A minibinder for bacterial ribosomal protein bS6

The starting design is a 93-residue minibinder that lays its strands against the sheet of bacterial small ribosomal subunit protein bS6.

Target sequence: MNECVKACPWEGVRTLAKRQYEAILILNPNVTEEELGTVQERVLNQIAVRGGEVSRVDTWGRRRMFYPIKHSRDGHYVICHFVADAPAIKLIENNWRITDGLLRHLVVRLGDA

Starting binder sequence: GFDMRDSNGRLLRVYFEVTDNDKDGKGLYDVWLIIKNMENGQERLLEVSFWRLSKDKDAPKKISKSTFSKFASQLSPEDRKLAEEAYKAYLAQ

All structures here are computed rather than measured, as is every verdict on whether a mutation strengthens, weakens or maintains binding.

In the middle of the interface, binder W32 rests on target I26, R104, H105 and L106, and binder L45 lies against target W60 and Y77. Binder F71 and L75 meet target F66, on a loop. Salt bridges join binder D24, D30 and K36 to target K70, R104 and E22, respectively.

Each candidate is made from, and compared with, the best design so far, called the template. Residues belong to the binder unless marked as the target's.

What does D22N+L75F do?

Prediction: The pair is harmless but brings no gain, so the template stays. Loop residue 22 loses only a glancing touch on target R97, while phenylalanine at 75 takes over leucine's hydrophobic contact with target F66.

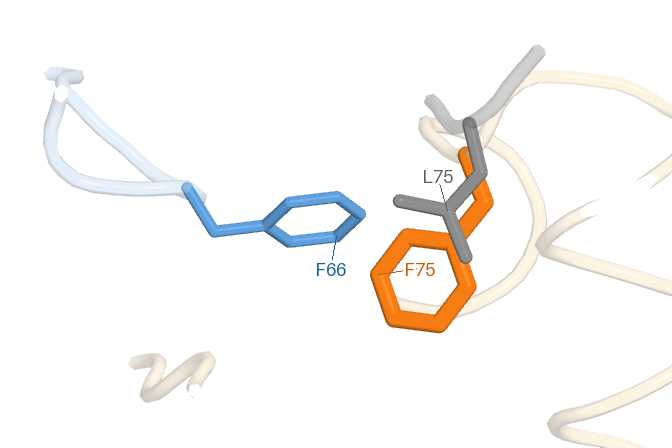
L75F beside target F66, with the old side chain gray, the new one orange and target residues blue. These views use one predicted model apiece and draw its polar contacts as dashes; the discussion ignores those that don't recur across predictions.

How does W51Q fare?

Prediction: The effect is strongly negative, and the binder can no longer be placed reliably. W51, on strand 4, only grazes target R104, so its contacts do not explain the loss. It may support the binder's own fold.

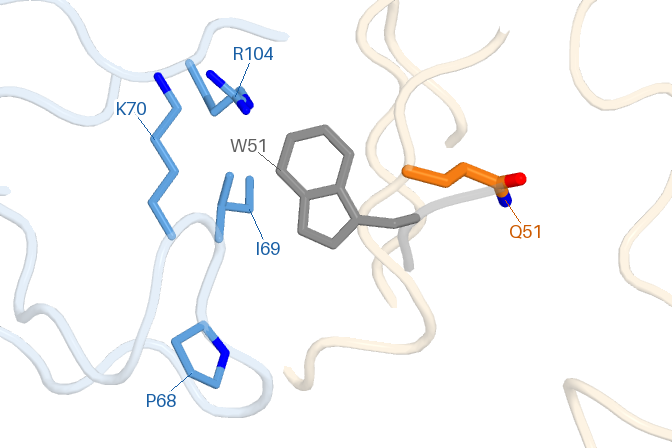
W51Q laid onto the template's pose, near target P68, I69, K70 and R104.

What about W32I, on strand 3?

Prediction: Binding is far weaker, with no trustworthy pose. Isoleucine is hydrophobic too, but probably too small to span target I26, R104, H105 and L106 as tryptophan does.

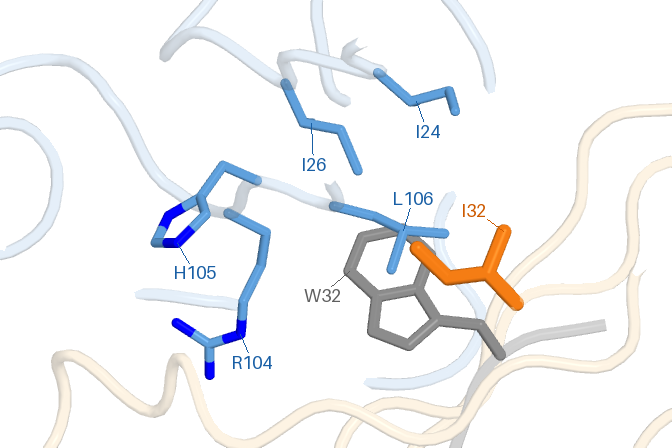
W32I with target I24, I26, R104, H105 and L106.

What follows from L75W?

Prediction: This mutation is very harmful, leaving no dependable model of the complex. Leucine and phenylalanine both fit against target F66, which suggests that tryptophan is too bulky for this loop position.

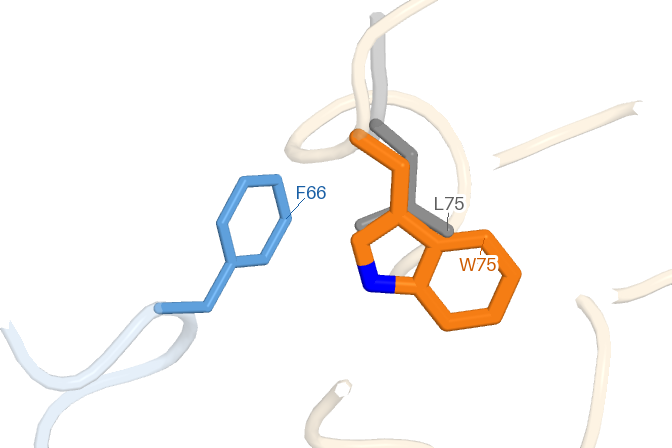
L75W laid onto the template's pose, beside target F66.

How does D24I+K36T compare?

Prediction: The candidate binds much more weakly, and its placement is uncertain. The mutations remove the charges that pair with target K70 and E22, and either loss could matter.

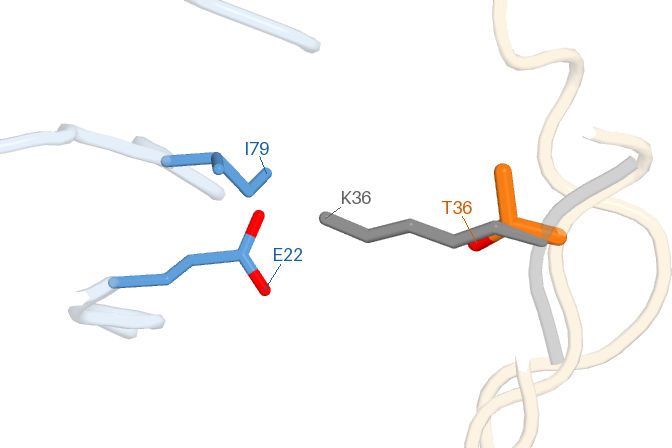
K36T laid onto the template's pose, near target E22 and I79.

And K36Y?

Prediction: Binding is tighter, and this candidate becomes the template. On strand 3, lysine's salt bridge to target E22 gives way to a hydrogen bond, and the tyrosine lies against target E22, V108 and L110. Keeping a polar partner while covering nonpolar surface plausibly explains the gain. Elsewhere, D30 gains a hydrogen bond to target Y67, and F50 settles against target Y67 and R104.

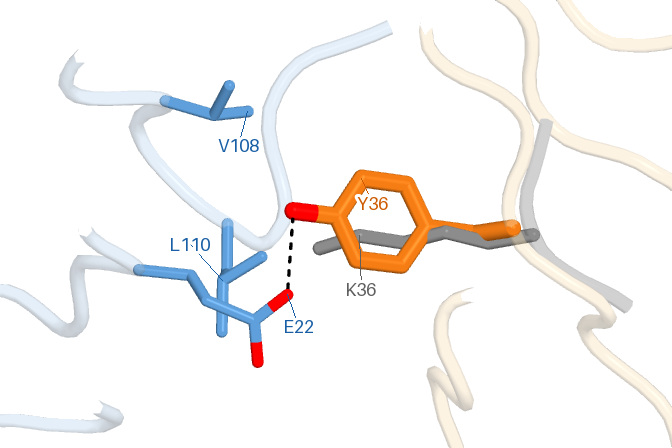
K36Y with target E22, V108 and L110, the old binder laid onto the new pose.

What is the effect of L46A+F71W?

Prediction: It is strongly negative. Strand residue 46 skims target W60 before and after, and helix residue 71 still meets target F66, but L75 loses its contact with that ring. Tryptophan may crowd L75 out, or alanine may loosen the fold.

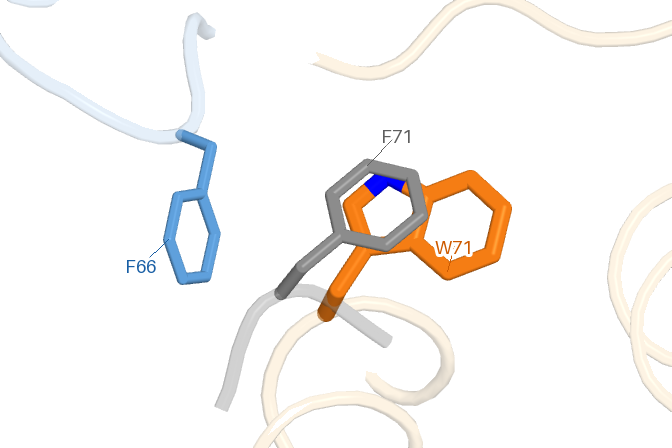
F71W beside target F66, the old binder laid onto the new pose.

What happens with W32M?

Prediction: Binding weakens greatly, and no convincing pose emerges. Flexible methionine presumably cannot replace the broad, flat ring that covers target I26, R104, H105 and L106.

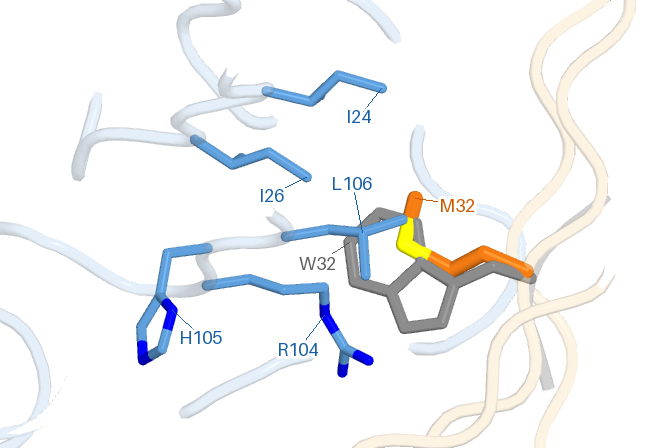
W32M with target I24, I26, R104, H105 and L106.

How does F50E+R52W, on strand 4, turn out?

Prediction: The pair is very harmful, and the binder shifts. F50 nestles among target I26, M65, Y67, I69 and R104, whereas glutamate reaches only target Y67. R52 leans on that same tyrosine, but its replacement finds no lasting partner. A charge probably suits this largely hydrophobic patch poorly, though either mutation could be responsible.

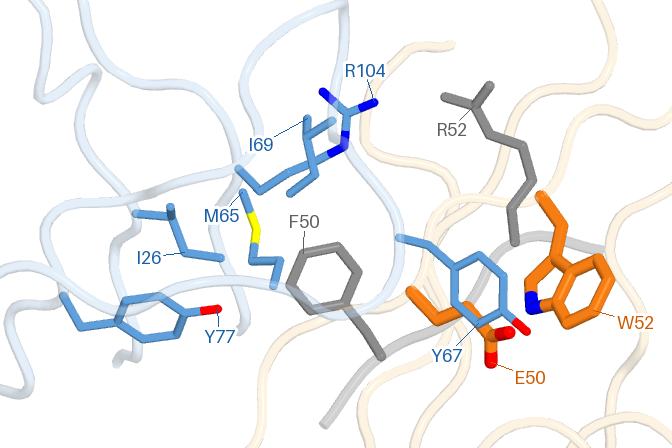
F50E+R52W with target I26, M65, Y67, I69, Y77 and R104.

What does D24Y+F50Y do?

Prediction: The candidate binds far more weakly and has no reliable pose. D24 lacks a steady partner in this template, so suspicion falls on the hydroxyl added within F50's hydrophobic patch, although the pair cannot settle this.

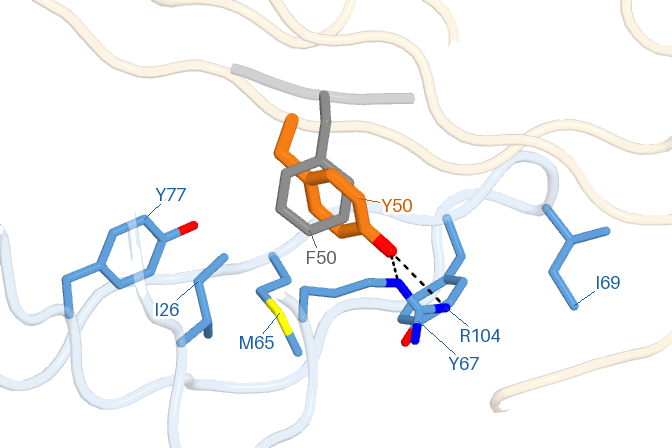
F50Y with target I26, M65, Y67, I69, Y77 and R104.

What comes of L45G?

Prediction: The effect is large and negative. Leucine reaches from strand 4 to target I24, W60 and I79, while glycine merely brushes target W60. The binder moves, and E17 leaves target L106. Lost hydrophobic contact and a floppier strand are both plausible causes.

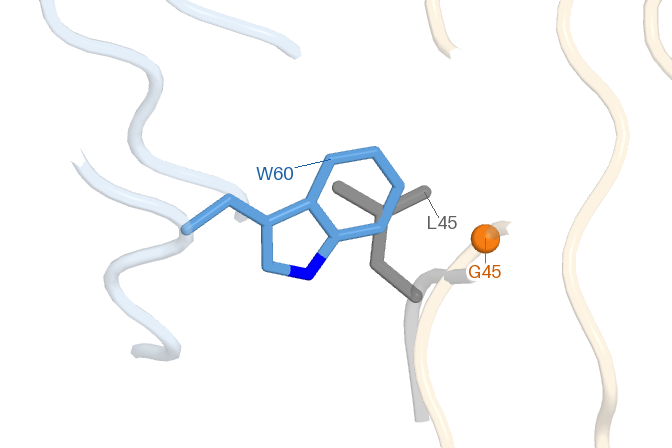
L45G beside target W60, the old binder laid onto the new pose.

How does Y15F, on strand 2, fare?

Prediction: Binding is about the same, and the template is kept. The ring still covers target V108, so tyrosine's hydrogen bond to the backbone of target D112 appears dispensable.

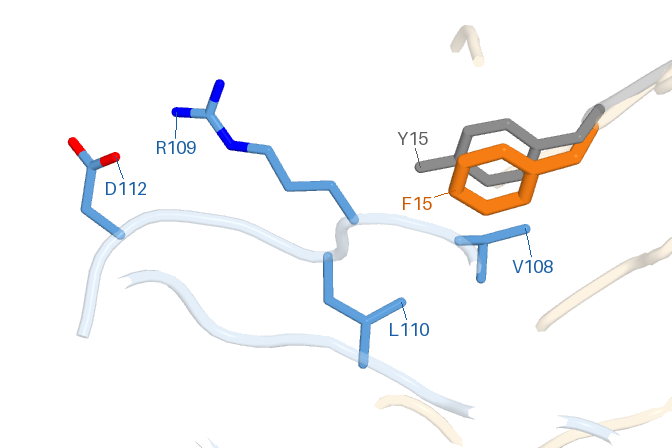
Y15F with target V108, R109, L110 and D112.

What about F50M+R52W?

Prediction: Binding is much weaker, with no credible placement. Both F50's aromatic ring and the arginine lying against target Y67 are gone, so methionine cannot be judged separately.

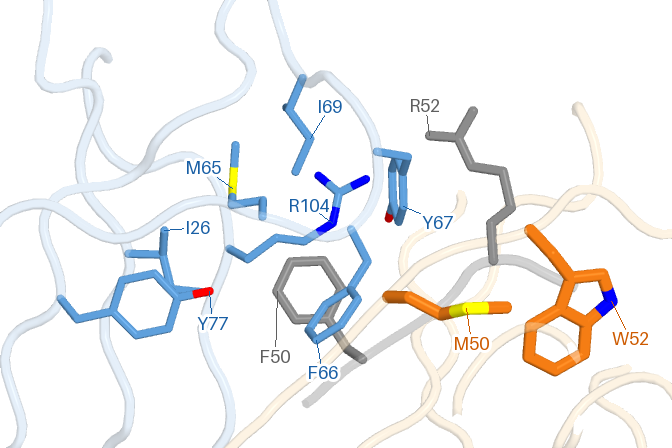
F50M+R52W laid onto the template's pose, near target I26, M65, F66, Y67, I69, Y77 and R104.

And R52W alone?

Prediction: It is very harmful, again leaving the pose unresolved. Although arginine sits near the like charge of target R104, its slender chain may fit against target Y67 where tryptophan cannot. This mutation could by itself account for both earlier pairs containing it.

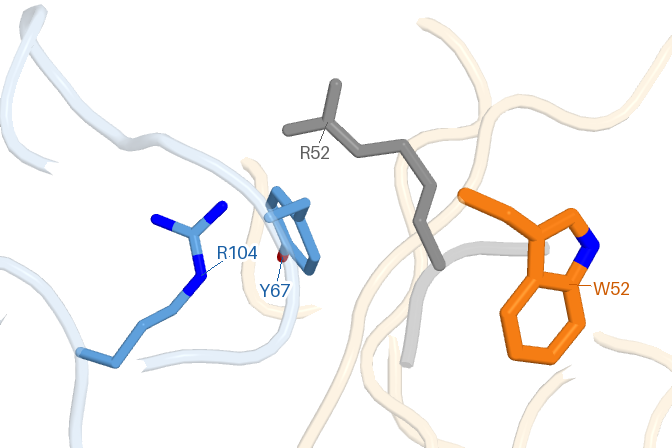
R52W laid onto the template's pose, near target Y67 and R104.

What follows from D24E?

Prediction: The effect is neutral, and the template stands. The longer side chain forms a salt bridge with target R104 where aspartate has no stable contact. Such a bridge from a loop may be worth little in competition with water.

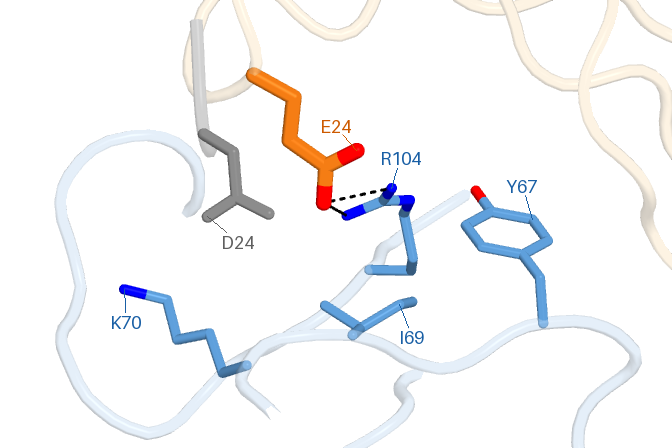
D24E with target Y67, I69, K70 and R104.

How does E43P+E47Q compare?

Prediction: The pair is helpful, and both mutations enter the template. Proline keeps glutamate's contact with target L110 but loses its hydrogen bond to the backbone of target G111. Strand residue 47 has no steady partner either way, while R13 gains a hydrogen bond to the backbone of target L110. These contacts do not clearly explain the gain; a stiffer loop or less negative charge might.

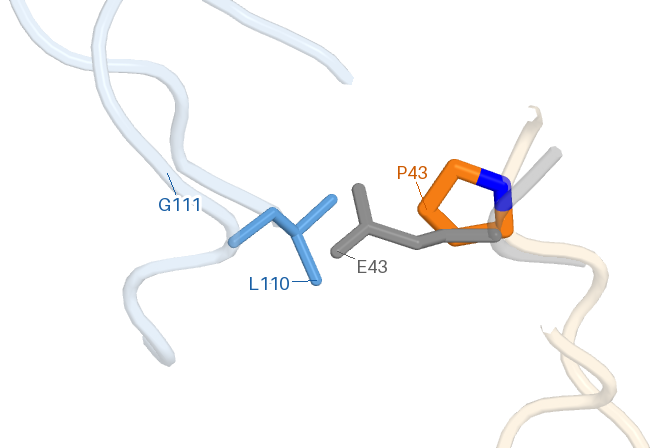
E43P with target L110 and G111.

What happens with W32F+Q42E?

Prediction: The effect is strongly negative. Of tryptophan's partners, phenylalanine retains only target L106. Loop residue 42 goes from grazing target R56 to forming a salt bridge with it, which apparently cannot make up for the smaller ring.

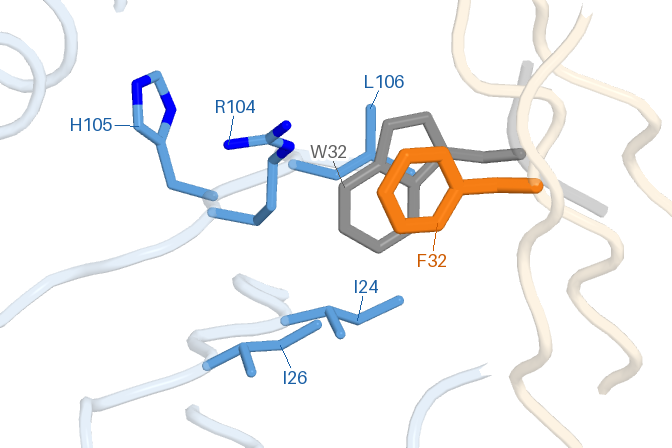
W32F with target I24, I26, R104, H105 and L106.

What does S49F do?

Prediction: The candidate binds more tightly and becomes the template. Serine on strand 4 already touches target F66, but phenylalanine offers that ring a larger nonpolar face, the likely source of the gain. F50 also reaches target F66 while leaving target R104, and L45 picks up target I24.

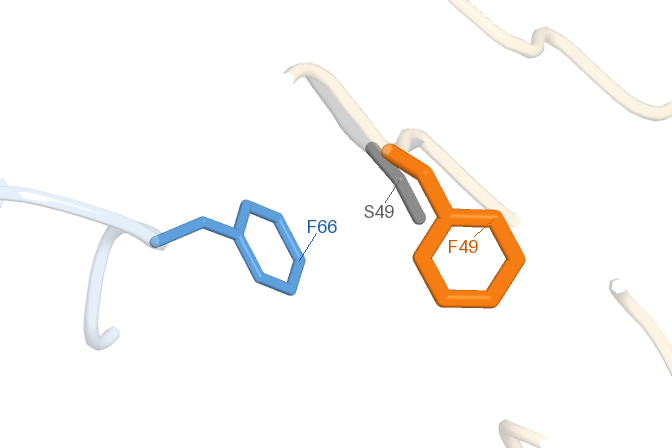
S49F beside target F66.

The best design overall carries K36Y+E43P+E47Q+S49F. It is predicted to bind far more tightly than the start, with a confidently modelled interface.

Final binder sequence: GFDMRDSNGRLLRVYFEVTDNDKDGKGLYDVWLIIYNMENGQPRLLQVFFWRLSKDKDAPKKISKSTFSKFASQLSPEDRKLAEEAYKAYLAQ

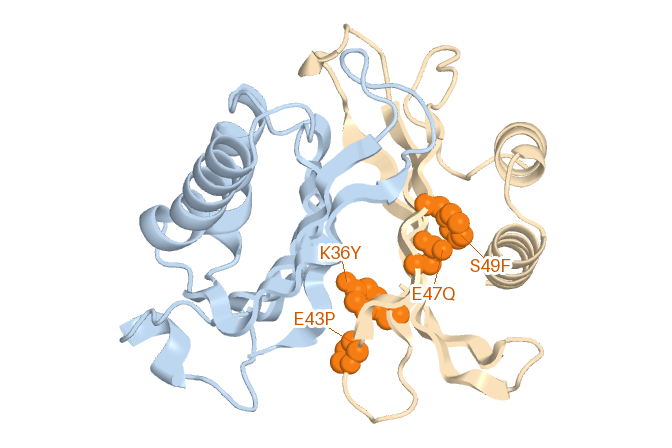
The final complex, with the target pale blue, the binder pale orange and side chains that differ from the start as orange spheres.

The predictions favor a binder that covers this target's sheet with large hydrophobic side chains: tryptophan at 32 over target I26 and L106, leucine at 45 against target I24, W60 and I79, and tyrosine at 36, which touches target L110 and hydrogen-bonds to target E22. At 15, either tyrosine or phenylalanine serves. Around target F66 and Y67, they favor phenylalanine at 49, arginine at 52, and leucine or phenylalanine at 75. Support for F50, F71, P43 and Q47 comes only from paired mutations.

They argue against shrinking 32 or 45, putting tryptophan at 52 or 75, and treating W51 as expendable because it hardly meets the target. An extra salt bridge at the rim brings no predicted gain, whereas well-fitted rings at 36 and 49 do.